Scientist: The starting design is a nanobody against a Pseudomonas ketopantoate reductase C-terminal domain-containing protein.

The target reads: MTQDIAGSQRHPPSNFAKTPIDEMGLPPHLLNELQVQLDKIHTDATHEMLVHDLIYAKGLLRGLEVGKVLPTSQCLNLLELIENAYVNRDAQLRHGTV

The nanobody reads: QVQLVESGGRLVQTGGSLRLSCAASGDTSSIFLTGWFRQAPGKEREFVAAIGRNLGNTYYADSVAGRFTISRDNAKNTVALQMNSLKPEDTAIYYCAAYAPRGFLPPLQYWGQGTQVTVSS

A model of the two together, with the target as the first chain:
Amino acid sequence: MTQDIAGSQRHPPSNFAKTPIDEMGLPPHLLNELQVQLDKIHTDATHEMLVHDLIYAKGLLRGLEVGKVLPTSQCLNLLELIENAYVNRDAQLRHGTV
Amino acid sequence: QVQLVESGGRLVQTGGSLRLSCAASGDTSSIFLTGWFRQAPGKEREFVAAIGRNLGNTYYADSVAGRFTISRDNAKNTVALQMNSLKPEDTAIYYCAAYAPRGFLPPLQYWGQGTQVTVSS
């Protein structure tokens, strides 16, 4: 799975989504925290953990948006990355028998 | 409410090509990811390809990478799957799927009714 972004889209694996988060110009502290949240979502072992980590990540992003820490357009792009990571991991967990 | 209608499935020979289309209608403004799954008789439904709305990222299952290309036509609100170098193993019902945010909850998932692709030897 995978895929691919920005011109390297043809060979991502069945897993996901190499995200371009480190190319978005985020302040270093936010980049680190958001990458941690995406990594959790990519590796959650159960659906219950995945849902909790999704909600946490969305809550963090909503706070960044409301506090105007990031522009709305970046927040929308980050939301897409978070949601895509969830959809991908949810599909992996269903194929792996739970 | 979102409605998805697939089209383009038919019988083709091994090595042939086929283009599927998925038209979305209804409350489509919040859809963030649209893609394709397939299900052969007696097998589990499996992911094929997907495309994100804002970033345009594309995702492919290993079994189709390099042979299938997903694309989006924003003007027509459609997503297409170009399938080349078709093999009998690609025979399946192909379903369009779309995902929309649901606040902090997992996204809503919508499915079309499916279109049959049959690849003969």

How does it sit, numbering each chain sequentially rather than by an antibody scheme?

Colleague: It lies across a mainly helical surface, though every structure and outcome here is computed, not measured. In CDR1, F32 rests against the target's E83 and V87, and L33 against V87. In CDR2, N54 and L55 make backbone hydrogen bonds to the target's E80, L55 also meets N77 and L81, and Y59 hydrogen-bonds to N84.

In CDR3, Y99 leans on the target's V87, while G103 and L105 make backbone hydrogen bonds to K58. F104 covers the target's K58, G59 and R62, P106 sits against V51, L54 and Y86, and P107 also meets Y86.

Scientist: Call the best design so far the reference, and build each mutant on it. What is the predicted effect of G52L/R102L on binding?

Colleague: Improvement. The binder's G52 only grazes the target's E80, whereas leucine lies against E80 and N84, plausibly filling space that glycine leaves empty. Position 102 has no lasting contact either way. The binder shifts, and Y59 loses its packing against N84. Neither substitution can be credited separately, but both carry forward in the new reference.

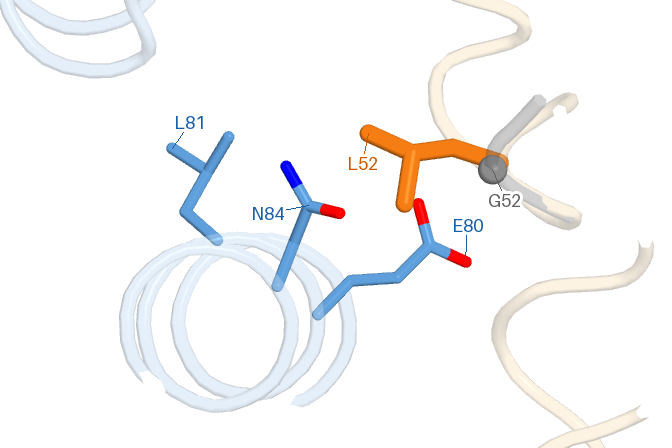
G52L beside the target's E80, L81 and N84, with the old residue gray, the new one orange and target residues blue. Dashes in these pictures mark polar contacts in a single prediction; some don't hold up in repeat predictions, and the text doesn't count them.

Scientist: Is predicted binding worse or better with P107N?

Colleague: Much worse. Proline in CDR3 rests against the target's Y86, and with asparagine the binder cannot be placed reliably. Proline offers a nonpolar ring and restrains the backbone, and losing either could matter.

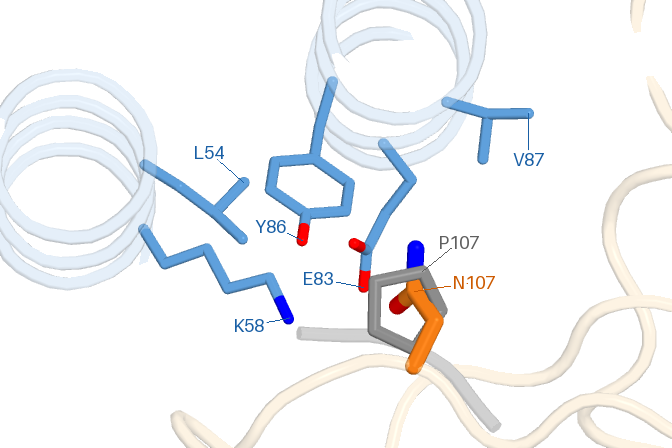
P107N laid onto the earlier pose, with the target's L54, K58, E83, Y86 and V87.

Scientist: Is the G103V mutant expected to bind worse than the reference?

Colleague: Yes, it is worse. Glycine's backbone hydrogen bond to the target's K58 goes, and valine only brushes I55 and K58. As the binder moves, its L102 takes up a backbone bond to K58 and P101 meets E83, but F104 leaves K58, G59 and R62. Glycine probably permits a loop shape that branched valine resists.

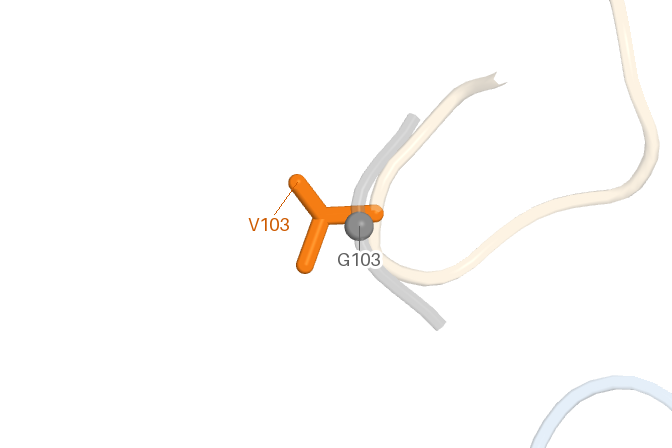
G103V in close-up, with no target residue near enough to be drawn.

Scientist: How would you sum up the predicted effect of Y59S?

Colleague: Essentially none. Tyrosine's hydrogen bond to the target's N84 disappears, and in a shifted pose the short serine only skims Q9, R10 and H11. That bond seems dispensable here, though the reference keeps Y59.

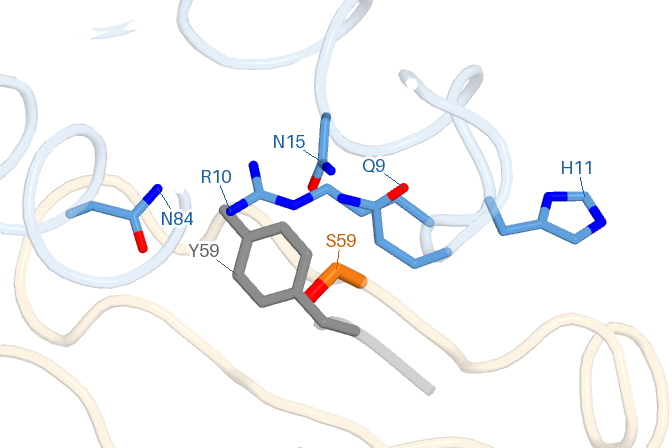
Y59S with the target's Q9, R10, H11, N15 and N84.

Scientist: Does F32H/R53N make modelled binding worse or better?

Colleague: Far worse, with no dependable placement. In the reference, F32 lies against the target's E80, E83 and V87, while R53 hardly reaches E80. I suspect the smaller, more polar ring at 32, since that position has more contact to lose, but this pair cannot separate the two.

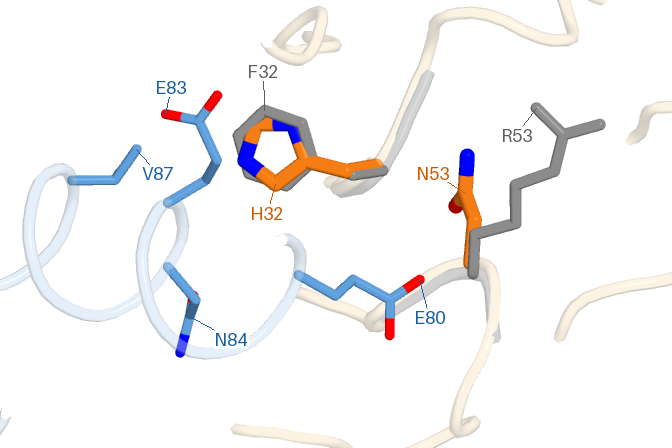
F32H/R53N laid onto the earlier pose, with the target's E80, E83, N84 and V87.

Scientist: Is R53H predicted to be worse than the reference?

Colleague: No, it is about equivalent. The binder moves, but histidine, like arginine, makes only glancing contact with the target's E80. A positive charge near an acid apparently adds little when the two scarcely meet. R53 stays.

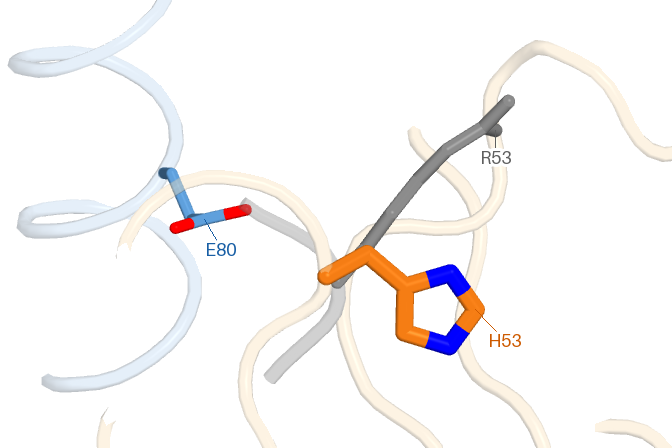
R53H beside the target's E80.

Scientist: Briefly, what does L52K do to predicted binding?

Colleague: A steep decline. Leucine sits against the target's E80 and N84. Lysine keeps N84 but meets F16 instead of pairing with E80. In the altered pose, the binder's F32 gains N84, while L55 loses N77, L81 and its backbone bond to E80. A long, charged side chain here seems to unseat CDR2.

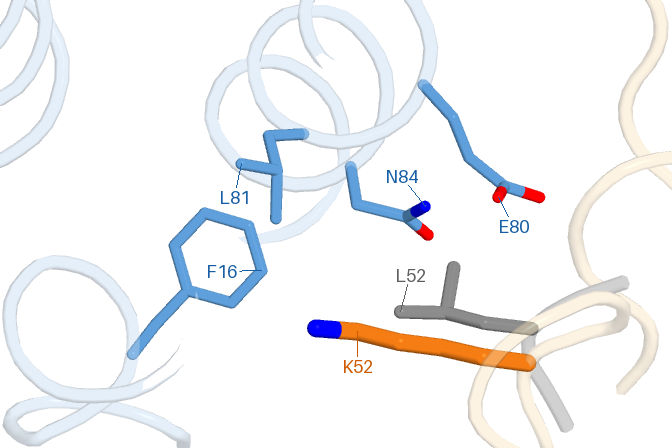
L52K with the target's F16, E80, L81 and N84.

Scientist: Is binding expected to be worse or better with F104G?

Colleague: Much worse. Phenylalanine spreads over the target's K58, G59 and R62, whereas glycine is left with a faint touch on K58 in a changed pose. Lysine and arginine have long hydrocarbon stems that an aromatic ring can cover, and losing that cover is the likely cost.

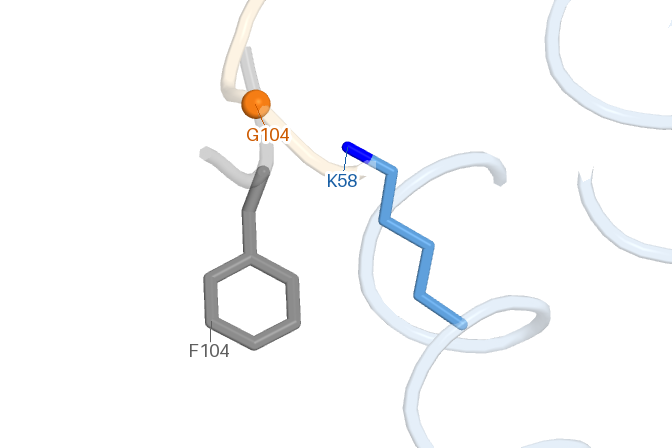
F104G with the target's K58, the old binder laid onto the new pose.

Scientist: Does the F32L mutant fall below the reference in predicted binding?

Colleague: Yes, far below. Phenylalanine spans the target's E80, E83 and V87, and leucine yields no trustworthy pose. Being hydrophobic is apparently not enough, so the size and flat shape of the ring probably matter.

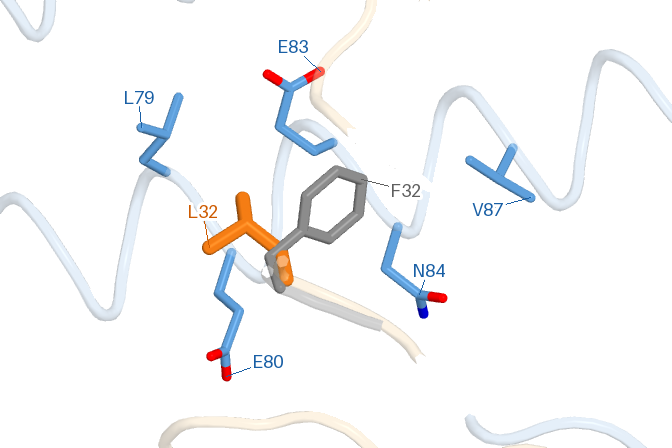
F32L laid onto the earlier pose, with the target's L79, E80, E83, N84 and V87.

Scientist: What is the computed consequence of L105I, in short?

Colleague: A large decline. Both residues make the backbone hydrogen bond to the target's K58, although the binder shifts and its F104 loses G59. Isoleucine branches closer to the backbone and might strain the loop, but the contacts don't explain so large a drop.

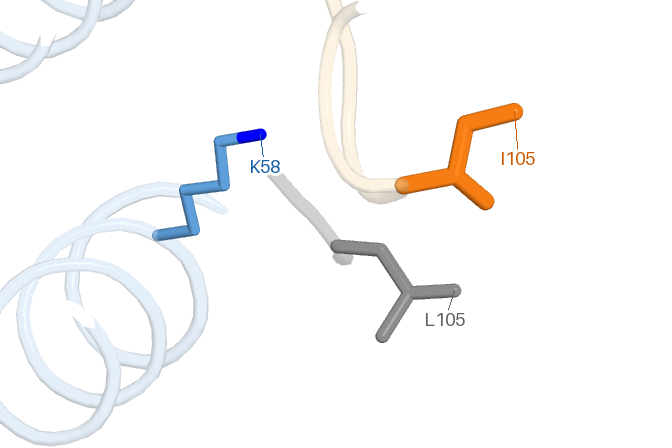
L105I with the target's K58, the old binder laid onto the new pose.

Scientist: And Y99R, worse or better in the prediction?

Colleague: Far worse. Tyrosine leans on the target's V87, and the arginine mutant has no reliable pose. A flexible, charged side chain is presumably a poor replacement for a ring against valine's methyl groups.

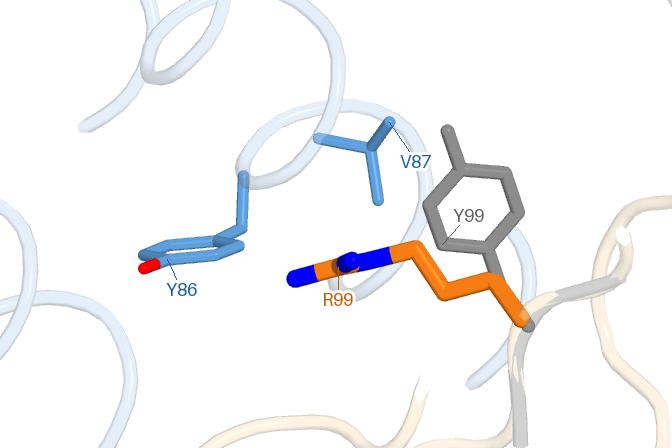
Y99R laid onto the earlier pose, with the target's Y86 and V87.

Scientist: Is Y99S/P101D expected to bind worse than the reference?

Colleague: Yes, much worse, again without a credible placement. Serine removes the ring that meets the target's V87. Aspartate replaces a proline that skims L79 and E83, potentially putting one acid near another. Either substitution could be responsible, or both.

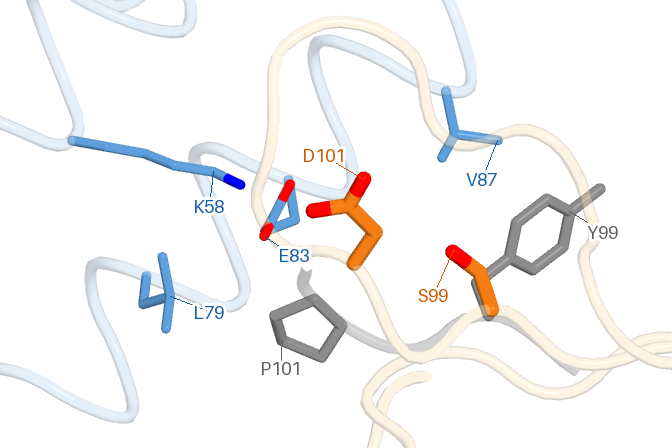
Y99S/P101D laid onto the earlier pose, with the target's K58, L79, E83 and V87.

Scientist: Give me the predicted effect of P107K.

Colleague: A severe decline. Proline meets the target's Y86, but with lysine no convincing complex emerges. Neutral asparagine fares similarly, which points to the loss of proline's ring or rigidity more than to the added charge.

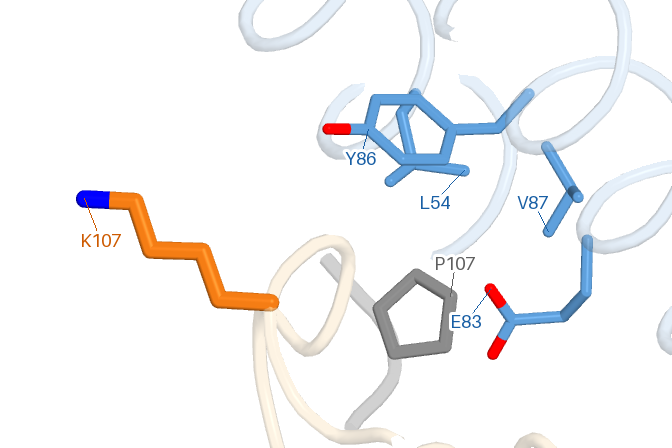
P107K laid onto the earlier pose, with the target's L54, E83, Y86 and V87.

Scientist: Is modelled binding worse or better with L33K?

Colleague: Better. Leucine in CDR1 rests against the target's V87. With the binder repositioned, lysine hydrogen-bonds to N84 and N88. Its long side chain ends in a donor suited to asparagine's carbonyl oxygen, which likely outweighs the lost nonpolar contact. This becomes the reference.

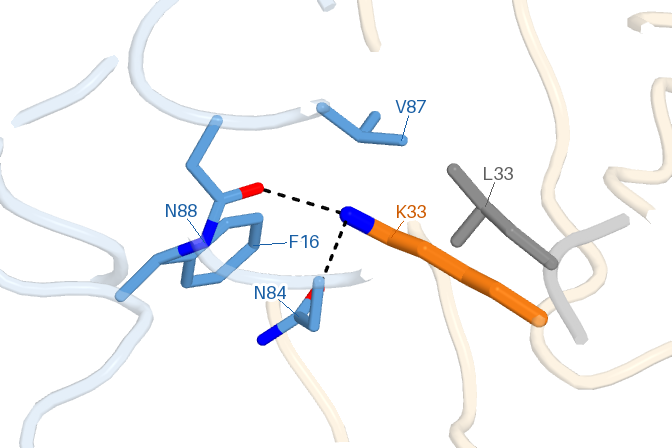
L33K with the target's F16, N84, V87 and N88.

Scientist: Is the P101K mutant predicted to be worse than that reference?

Colleague: No, it is better. Proline only grazes the target's L79 and E83, while lysine lies against both. Its stem suits the leucine and its charge may suit the glutamate, although no salt bridge is evident.

The binder also resettles, bringing framework residue F47 against the target's I5, and P107 against V87. Its N54 loses a hydrogen bond to E80 but keeps the backbone one, and F104 loses G59. K101 joins the reference.

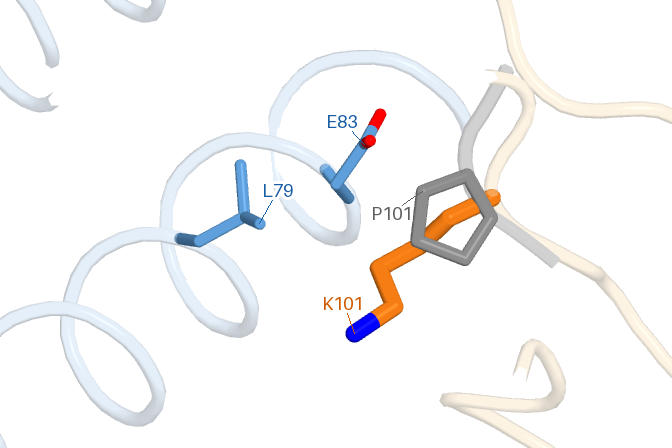
P101K with the target's L79 and E83.

Scientist: What does L52I/N54L do to expected binding?

Colleague: Decline. Isoleucine keeps leucine's contacts with the target's E80 and N84. The binder's new L54 retains the packing and backbone bond to E80 and adds the target's L76. In the shifted pose, F32 gains E80 and F104 regains G59, while P107 loses V87. Extra contacts don't guarantee a better fit, and these neither explain the drop nor single out a substitution.

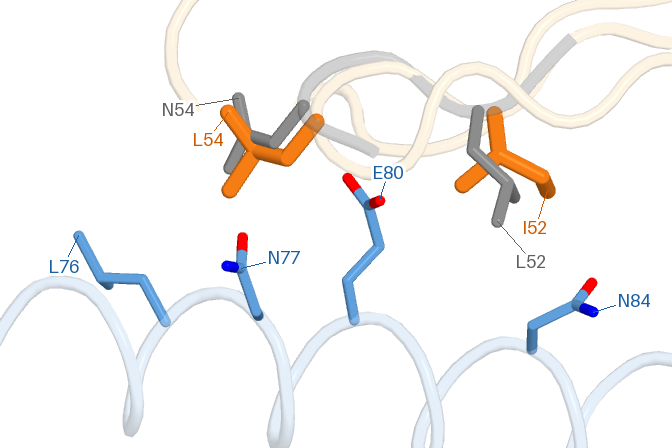
L52I/N54L with the target's L76, N77, E80 and N84.

Scientist: Does F32P leave predicted binding worse or better?

Colleague: Much worse. Phenylalanine in this reference lies against the target's E83 and V87, and with proline the placement is unreliable. Proline lacks the reach and may bend CDR1. Together with the histidine and leucine mutants, this suggests a need for a large, nonpolar aromatic face.

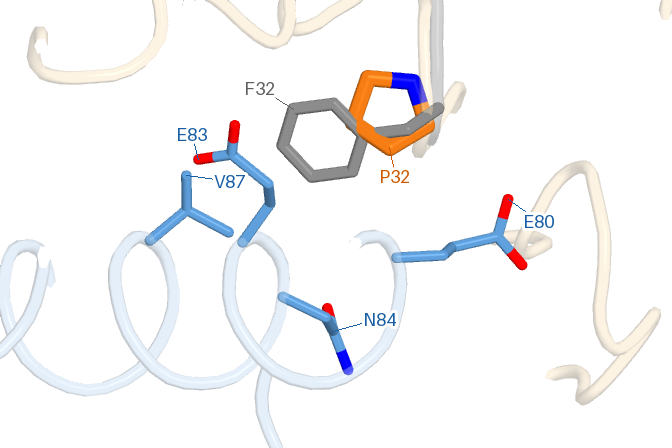
F32P laid onto the earlier pose, with the target's E80, E83, N84 and V87.

Scientist: Is K33L computed to bind worse than the reference?

Colleague: Yes, it is worse. Lysine rests against the target's N84 and hydrogen-bonds to N84 and N88, whereas leucine only brushes N84 and V87. The binder moves, and its P107 loses V87. This reversal supports the preference for lysine, now with K101 present too, so K33 stays.

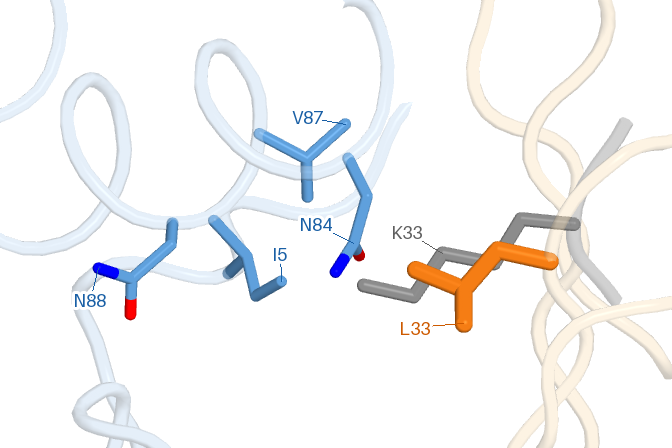
K33L with the target's I5, N84, V87 and N88.

Scientist: Which design comes out best overall?

Colleague: The one carrying L33K/G52L/P101K/R102L. It is predicted to bind far better than the starting design, with a confidently modelled interface.

Its sequence is: QVQLVESGGRLVQTGGSLRLSCAASGDTSSIFKTGWFRQAPGKEREFVAAILRNLGNTYYADSVAGRFTISRDNAKNTVALQMNSLKPEDTAIYYCAAYAKLGFLPPLQYWGQGTQVTVSS

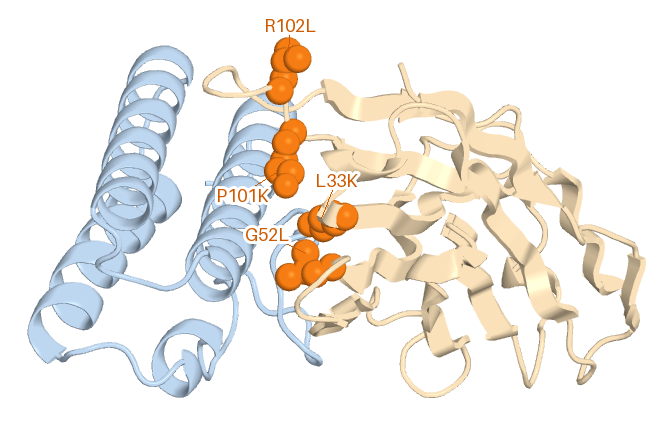
The whole final complex, with the target pale blue, the binder pale orange and the side chains that differ from the start as orange spheres.

Scientist: So what does this target want from a binder?

Colleague: The predictions favor aromatic cover with well-placed polar partners. On the helix bearing the target's E80 to N88, they favor the binder's F32 against E83 and V87, and Y99 against V87. Lysine suits position 33, where it donates hydrogen bonds to N84 and N88, and position 101, where it reaches L79 and E83. CDR2 does well with leucine at 52, though that arrives together with L102, and with N54 and L55 making backbone bonds to E80.

Around the target's K58, they favor keeping CDR3 as it is: glycine at 103 and leucine at 105 for the backbone bonds, and phenylalanine at 104 over K58 and R62. P107 belongs against Y86 and V87, beside P106, whose nonpolar contacts go untested. Positions 53 and 59 look more forgiving, at least toward histidine and serine respectively.

They argue against giving up the aromatic side chains at 32, 99 or 104, replacing P107, putting lysine at 52, or introducing branching next to the backbone at 103 or 105.